Target, an HTH iclR-type domain-containing protein from Campylobacterota: MSKNNGKFDLVFTTIIHKSRISHGLSNNDYCIANAIYHLSNNPDSKFKGWYFGKTETLAKMFEFSRATAYNCVQTLIEKGLVEKDIESGFLRTSKLWWSDFVNNTIVNKSKN

Starting antibody Fv, numbered sequentially along each chain: VH: EVQLVQSGAEVKKPGESLKISCKGSGYDFAYFPVGWVRQMPGKGLEWMGDILPEFSEIYYSEKFKVQVTISADKSISTAYLQWSSLKASDTAMYYCARSLLAKLDALDYWGQGTLVTVSS VL: DIVMTQTPLSLSVTPGQPASISCRSSQSLLTKHGNNFLHWYLQKPGQSPQLLIYEASKRYEGVPDRFSGSGSGTDFTLKISRVEAEDVGVYYCMQVLQEPETFGQGTKVEIK

This is the structural model for those sequences.
């Protein structure tokens, strides 16, 4: 979806609305967190597990403004779903993101 | 120590091509954007665009998008600014600078500048 | 494009006296999370620009504490509490909230 021929094109975002709502996330927040999660998985990177791209790259994937993407990132940090390395500014999703959004553990827990 | 060292001054004629360079050292070059800033004689600063070398991810100011090409070679820690056909109006000082995400894209280290003079 | 307007465009100051430079943006640079996407640079005669203040009010490493930044939203101020001879040059504000990044026109500070 990026117009700059970036390597970070995501074809779609699957949103688990129950997890999104329970954590108080907008759809935009969810899209940004999911992009960070997938784009931080680069095995050839010196900084494995981290997203080191620009906030603008995230914005262009979803045709958001830079301000919207930055606000989403800050919201995700405040909610403990994204972590930011203080020195570099690099981003990654947290263990809370993995447990509640990747593993669908909310759905599995509700079976009990 | 972080340094950005630019190629030397250039004197060119209209219609000629040019590629100027910016070599970074003292940091993980490919993982931080390099921006380009133009300063026309006696004028202020203009942001032209930047590149994140690891992914060759390039953003241009719309004003400059068709006028220049930004590129990088991460194997030699070097970013480039390139014209296919120079005009007299391209006469300016050109700076490269490192952008730091942790400081909201502030340009914390600058090259010494490359003076490009285009005249008949 | 966000237009950055500096005033004054030129300032002549007696050594040891304070100086104040205003920067106004055509749109707010403040996010809902309290960050201002504004930086200040100094270009001394014959030199490359150097970062002075980032995020409106944070002094960059090695910058003397006589330099301070303040303001939020659309109105920002750079203050020099006691101007020294080495402070001569052109001061630029820069917004980085919206593409394309834009500088103010510059404020030339001279010693009289």
């Amino acid at each position: 979806m990026s117009k700059n021929n970036g390597k970070f094109d995501l074809v779609f975002t699957t949103i688990i609305h129950k997890s999104r709502i329970s954590h108080g996330l907008s759809n935009n927040d969810y899209c940004i967190a999911n992009a960070i999660y997938h784009l931080s998985n680069n095995p050839d990177s010196k900084f494995k597990g981290w997203y080191f791209g620009k906030t603008e790259t995230l914005a262009k994937m979803f045709e958001f403004s830079r301000a919207t993407a930055y606000n989403c990132v800050q919201t995700l940090i405040e909610k403990g779903l994204v972590e930011k390395d203080i020195e570099s500014g690099f981003l990654r999703t947290s263990k809370l993101w993995w447990s509640d959004f990747v593993n669908n553990t909310i759905v599995n827990k509700s079976k009990n | 120590e972080v340094q950005l060292v630019q190629s030397g001054a250039e004197v060119k004629k209209p219609g000629e091509s040019l590629k100027i360079s910016c070599k970074g050292s003292g940091y993980d070059f490919a993982y931080f954007p390099v921006g380009w800033v133009r300063q026309m004689p006696g004028k202020g600063l203009e942001w032209m665009g930047d590149i994140l070398p690891e992914f060759s991810e390039i953003y241009y100011s719309e004003k400059f998008k068709v006028q220049v090409t930004i590129s990088a070679d991460k194997s030699i820690s070097t970013a480039y600014l390139q014209w296919s056909s120079l005009k007299a109006s391209d006469t300016a000082m050109y700076y490269c600078a490192r952008s730091l995400l942790a400081k909201l894209d502030a340009l914390d280290y600058w090259g010494q500048g490359t003076l490009v003079t285009v005249s008949s | 494009d966000i237009v950055m307007t500096q005033t004054p465009l030129s300032l002549s100051v007696t050594p040891g006296q304070p100086a104040s430079i205003s920067c106004r943006s055509s749109q707010s640079l403040l996010t809902k999370h309290g960050n201002n996407f504004l930086h200040w640079y100094l270009q001394k005669p014959g030199q490359s620009p150097q970062l002075l203040i980032y995020e409106a009010s944070k002094r960059y490493e090695g910058v003397p504490d006589r330099f301070s930044g303040s303001g939020s939203g659309t109105d920002f101020t750079l203050k020099i509490s006691r101007v020294e001879a080495e402070d001569v040059g052109v001061y630029y504000c820069m917004q980085v909230l919206q593409e394309p990044e834009t500088f103010g026109q510059g404020t030339k500070v001279e010693i009289k």

All structures and binding outcomes here are computer predictions, not measurements.

What happens with heavy Y31V? In CDR-H1, Tyr31 hydrogen-bonds to the backbone of target Lys46 and rests against Lys46, Phe47 and Phe52.

Result: Predicted affinity falls, so the starting design remains the parent, the best design so far. Valine keeps the packing and adds target Phe90, but loses the hydrogen bond, which may explain the cost.

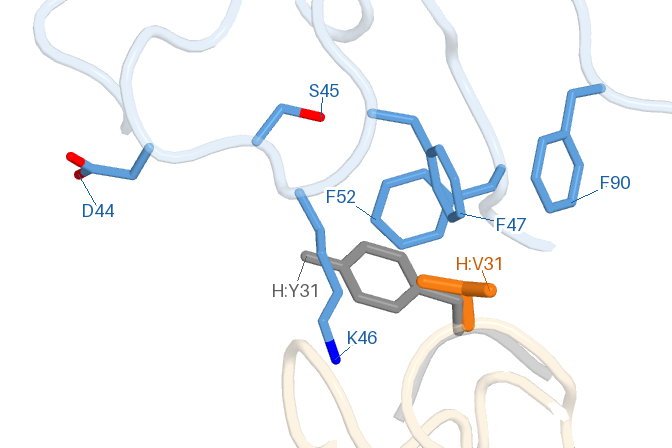
Heavy Y31V, with the old side chain gray, the new one orange, and target residues, including Lys46, Phe47 and Phe52, blue. Only one of the repeated predictions is pictured each time, with dashes for its possible hydrogen bonds; some don't hold up in repeat predictions, and the text doesn't count them.

How does light E101Y fare, given that Glu101 in CDR-L3 forms a salt bridge with target Arg66?

Result: Predicted affinity is about the same, and the parent stays. Tyrosine hydrogen-bonds to target Glu56 and Arg66, while heavy Asp105 picks up a salt bridge to that arginine, perhaps compensating for the lost one.

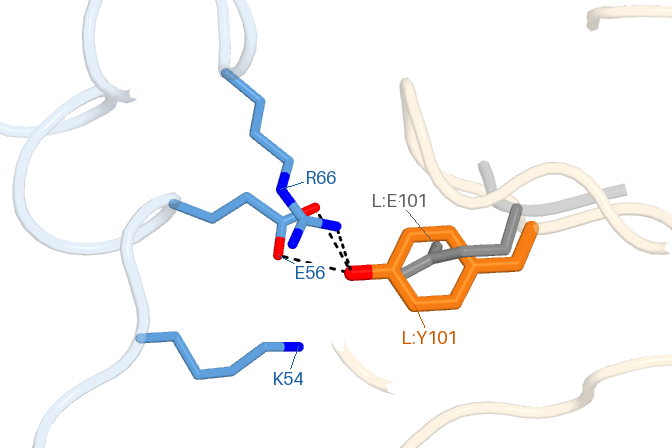
Light E101Y with target Glu56 and Arg66.

What does heavy E57D do in CDR-H2, where Glu57 lies against target Thr57 and hydrogen-bonds to it?

Result: Computed binding hardly changes, and the mutation is not kept. Aspartate preserves both contacts, suggesting that a shorter acid suffices. Heavy Asp105 also gains a salt bridge to target Arg66.

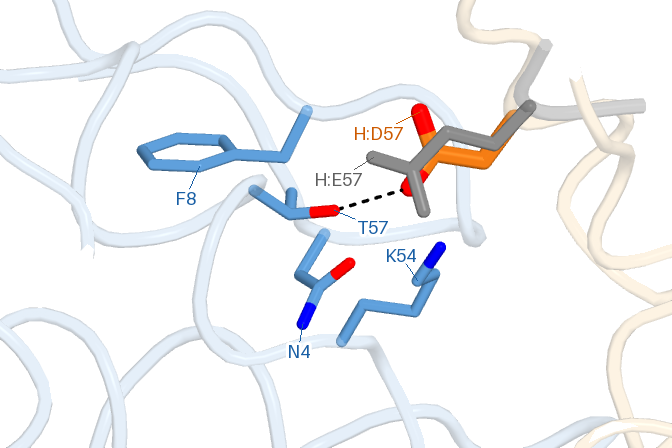
Heavy E57D with target Lys54 and Thr57.

What about heavy I58H, at a CDR-H2 position with no consistent target contact?

Result: The mutation is computed to be neutral, and the parent stands. Histidine makes no lasting contact either, which probably explains the indifference.

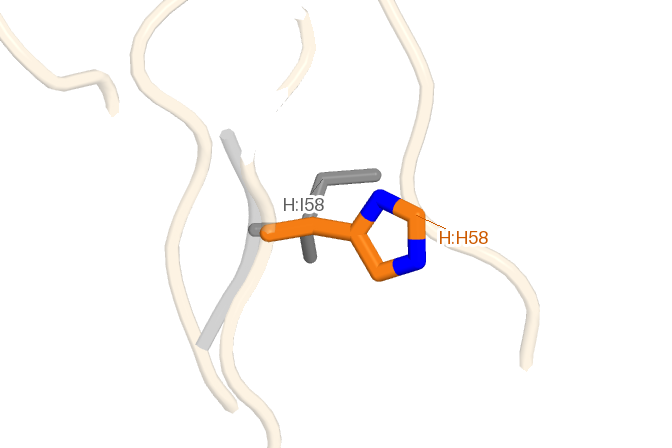
Heavy I58H, with no target residue near enough to draw.

In CDR-H3, Ala102 sits against target Ser88. What follows from heavy A102R?

Result: Predicted affinity falls sharply, so alanine stays. Arginine touches target Glu87 and Ser88 and hydrogen-bonds to the Glu87 backbone, while heavy Tyr59 loses contact with target Lys54. These contacts do not explain so large a drop, though the bulk may be hard to accommodate.

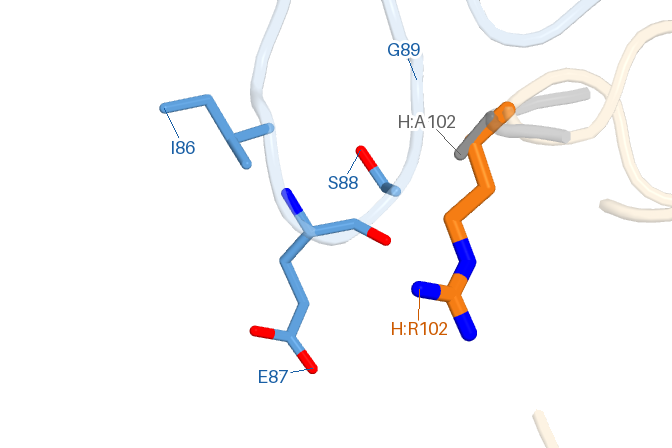
Heavy A102R with target Glu87 and Ser88.

How does heavy Y31F compare with the tyrosine, which bonds to the target's Lys46 backbone and lies against Lys46, Phe47 and Phe52?

Result: This variant is a poorer predicted binder and is set aside. Phenylalanine keeps those packing partners but cannot make the hydrogen bond, pointing to the hydroxyl as important. Heavy Asp28 also loses its packing against target Lys46.

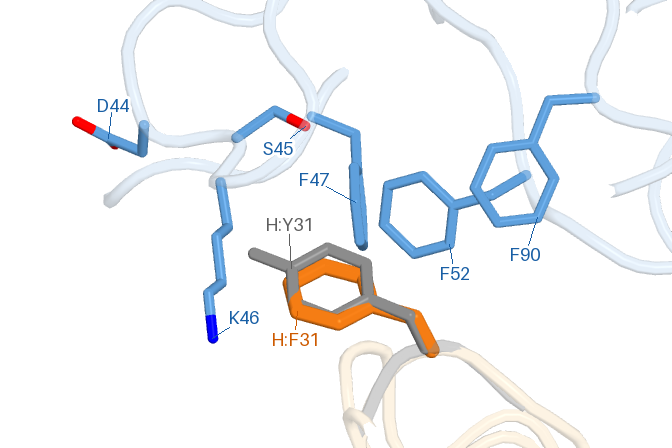
Heavy Y31F with target Lys46, Phe47 and Phe52.

What is the effect of heavy L101I in CDR-H3, where Leu101 rests on target Gly89?

Result: The swap is computed to be unfavorable, and leucine remains. Isoleucine only grazes target Phe52, Gly53, Ser88 and Gly89, while heavy Phe32 and Tyr59 lose contact with target Phe90 and Lys54, respectively. Branching nearer the backbone may spoil the fit.

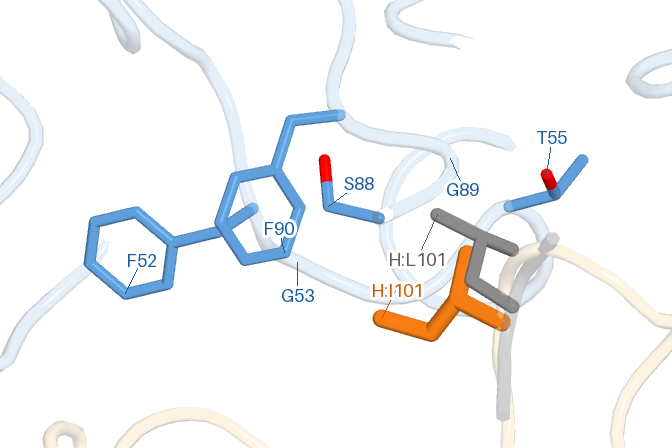
Heavy L101I with target Phe52, Gly53, Ser88 and Gly89.

In CDR-L1, Asn35 just brushes target Gln74. What does light N35T do?

Result: Predicted affinity rises, and this variant becomes the parent. Threonine both hydrogen-bonds to target Tyr70 and packs against it. Its hydroxyl and methyl groups plausibly suit a partner that is part polar, part hydrophobic.

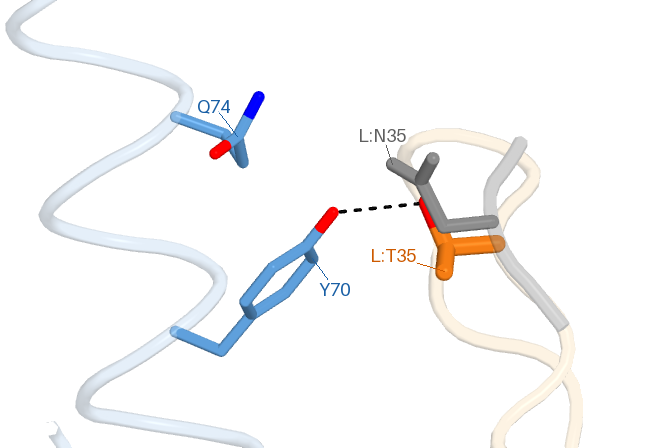
Light N35T with target Tyr70 and Gln74.

What comes of heavy Y31S, which replaces the tyrosine contacting target Lys46, Phe47 and Phe52 with a small hydroxyl-bearing residue?

Result: Predicted affinity falls, and tyrosine is retained. Serine packs only against target Phe47, and the salt bridge from light Glu99 to target Lys60 also disappears. Serine seems too short to deliver its hydroxyl to the target's Lys46 backbone.

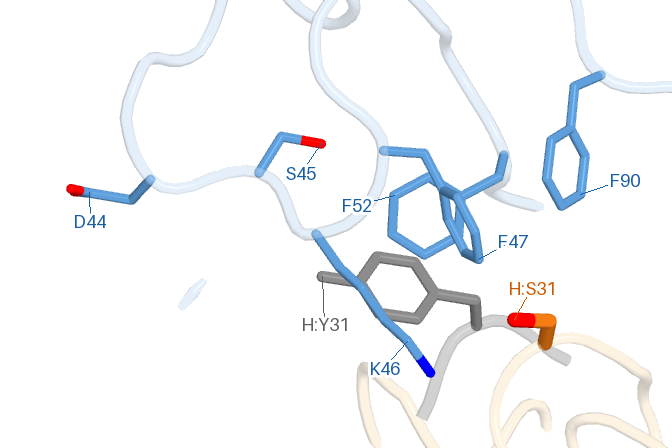
Heavy Y31S with target Lys46, Phe47 and Phe52.

How does light H33N fare? In CDR-L1, His33 lies against a target helix at Asn71, Gln74 and Thr75, hydrogen-bonding to Thr75, Glu78 and the Asn71 backbone.

Result: The mutant is a poorer predicted binder and is dropped. Asparagine keeps only the packing against target Gln74. Although polar, it apparently cannot span the partners that the histidine ring reaches.

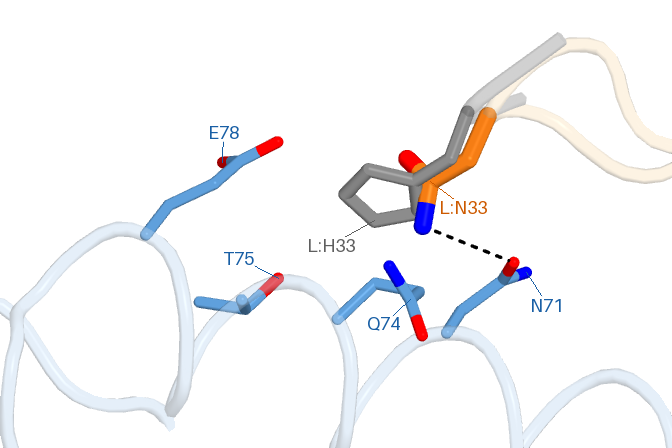
Light H33N with target Asn71, Gln74, Thr75 and Glu78.

And light H33L, which puts a hydrophobic residue in place of the histidine bonded to target Asn71, Thr75 and Glu78?

Result: Leucine is computed to be unfavorable, so histidine stays. The new side chain touches target Asn71 but cannot hydrogen-bond. Gains elsewhere, including a backbone bond between heavy Ala102 and target Ser88, seem insufficient to replace the lost network.

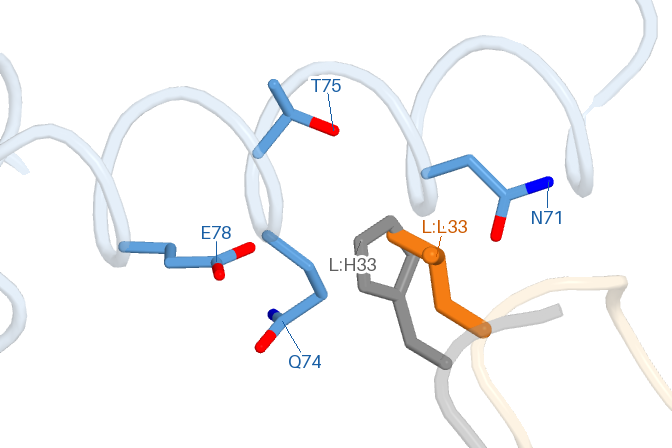
Light H33L with target Asn71, Gln74, Thr75 and Glu78.

In CDR-H2, Glu54 leans on target Phe52. What happens with heavy E54F?

Result: The variant is a better predicted binder and takes over as parent. Phenylalanine retains target Phe52 and also reaches Asn42, Asp44 and Ser45. The ring probably covers this loop surface more fully, and removing a negative charge near target Asp44 may help.

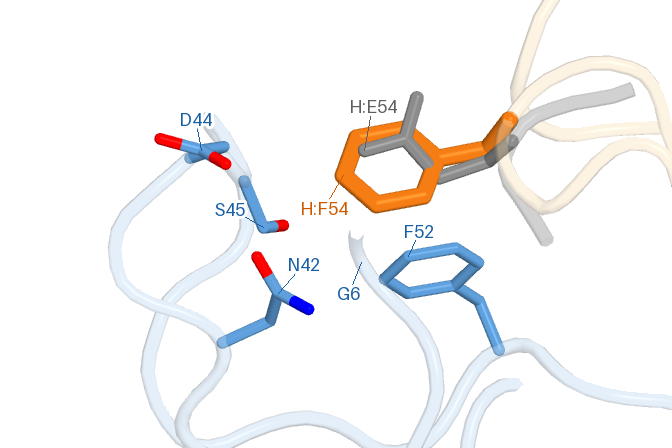
Heavy E54F with target Asn42, Asp44, Ser45 and Phe52.

What does heavy D50N do in CDR-H2, where Asp50 forms a salt bridge with target Lys54?

Result: Predicted affinity holds roughly level, and the parent is unchanged. Asparagine hydrogen-bonds to the same lysine, so a neutral polar partner appears adequate.

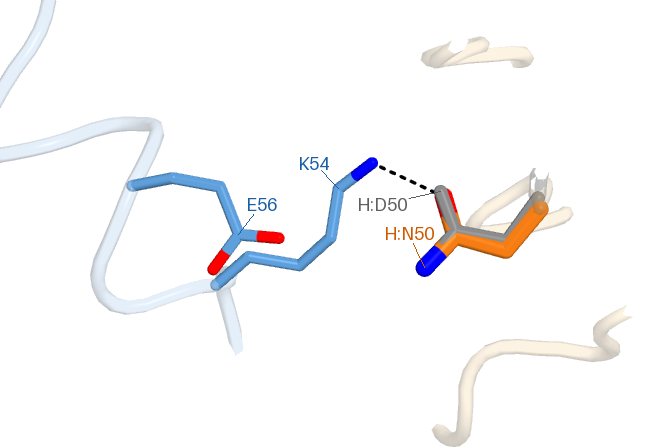
Heavy D50N with target Lys54 and Glu56.

What about heavy S99I in CDR-H3, where Ser99 makes no lasting contact with the target?

Result: The mutation is computed to be favorable and joins the parent. Isoleucine only skims target Lys54, but heavy Phe32, Leu52 and Leu101 gain contacts with target Ser88, Phe52 and Lys54, respectively. The benefit may be indirect, with the larger side chain bracing nearby loops.

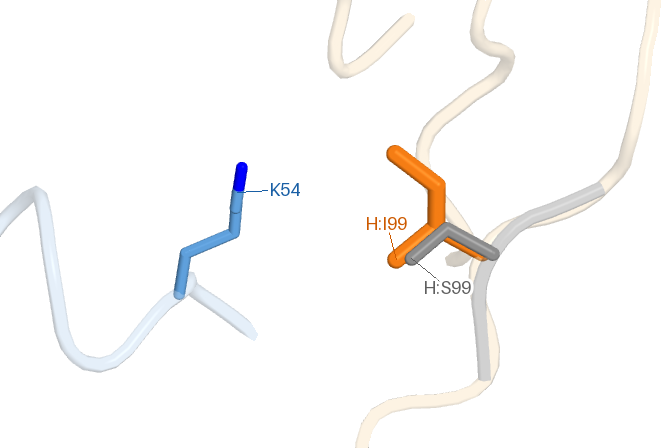
Heavy S99I with target Lys54.

In CDR-H2, Tyr59 hydrogen-bonds to target Thr57 and lies against Lys60. How does heavy Y59H compare?

Result: Little changes in predicted affinity, and tyrosine stays. Histidine loses the hydrogen bond but contacts target Glu56 as well as Lys60, perhaps an even trade.

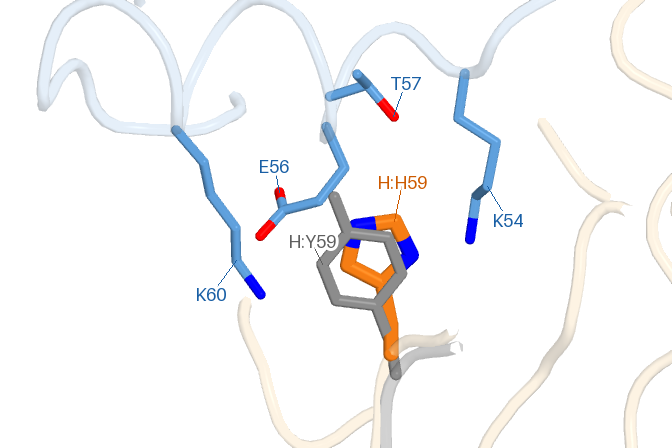
Heavy Y59H with target Glu56, Thr57 and Lys60.

The best design, a far better predicted binder than the start, carries light N35T and heavy E54F/S99I: VH: EVQLVQSGAEVKKPGESLKISCKGSGYDFAYFPVGWVRQMPGKGLEWMGDILPFFSEIYYSEKFKVQVTISADKSISTAYLQWSSLKASDTAMYYCARILLAKLDALDYWGQGTLVTVSS VL: DIVMTQTPLSLSVTPGQPASISCRSSQSLLTKHGTNFLHWYLQKPGQSPQLLIYEASKRYEGVPDRFSGSGSGTDFTLKISRVEAEDVGVYYCMQVLQEPETFGQGTKVEIK

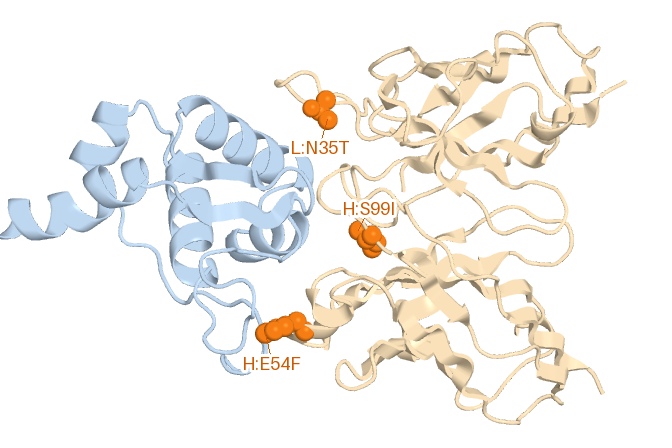
The final complex, with the target pale blue, the binder pale orange, and side chains that differ from the start as orange spheres.

What does this target want from a binder?

The predictions favor rings that both pack and hydrogen-bond: heavy Tyr31 at the target's Lys46 loop, and light His33 on the target helix bearing Asn71, Thr75 and Glu78. They also favor threonine at light 35 against target Tyr70, phenylalanine at heavy 54 beside target Phe52, and isoleucine at heavy 99, probably as support. Near target Lys54, Thr57 and Arg66, the modelled interface tolerates alternative polar partners at heavy 50, 57 and 59 and light 101.

The predictions argue against valine, phenylalanine or serine at heavy 31, and against asparagine or leucine at light 33. Where CDR-H3 meets target Ser88 and Gly89, they prefer leucine to isoleucine at heavy 101 and, most strongly, small alanine to arginine at heavy 102.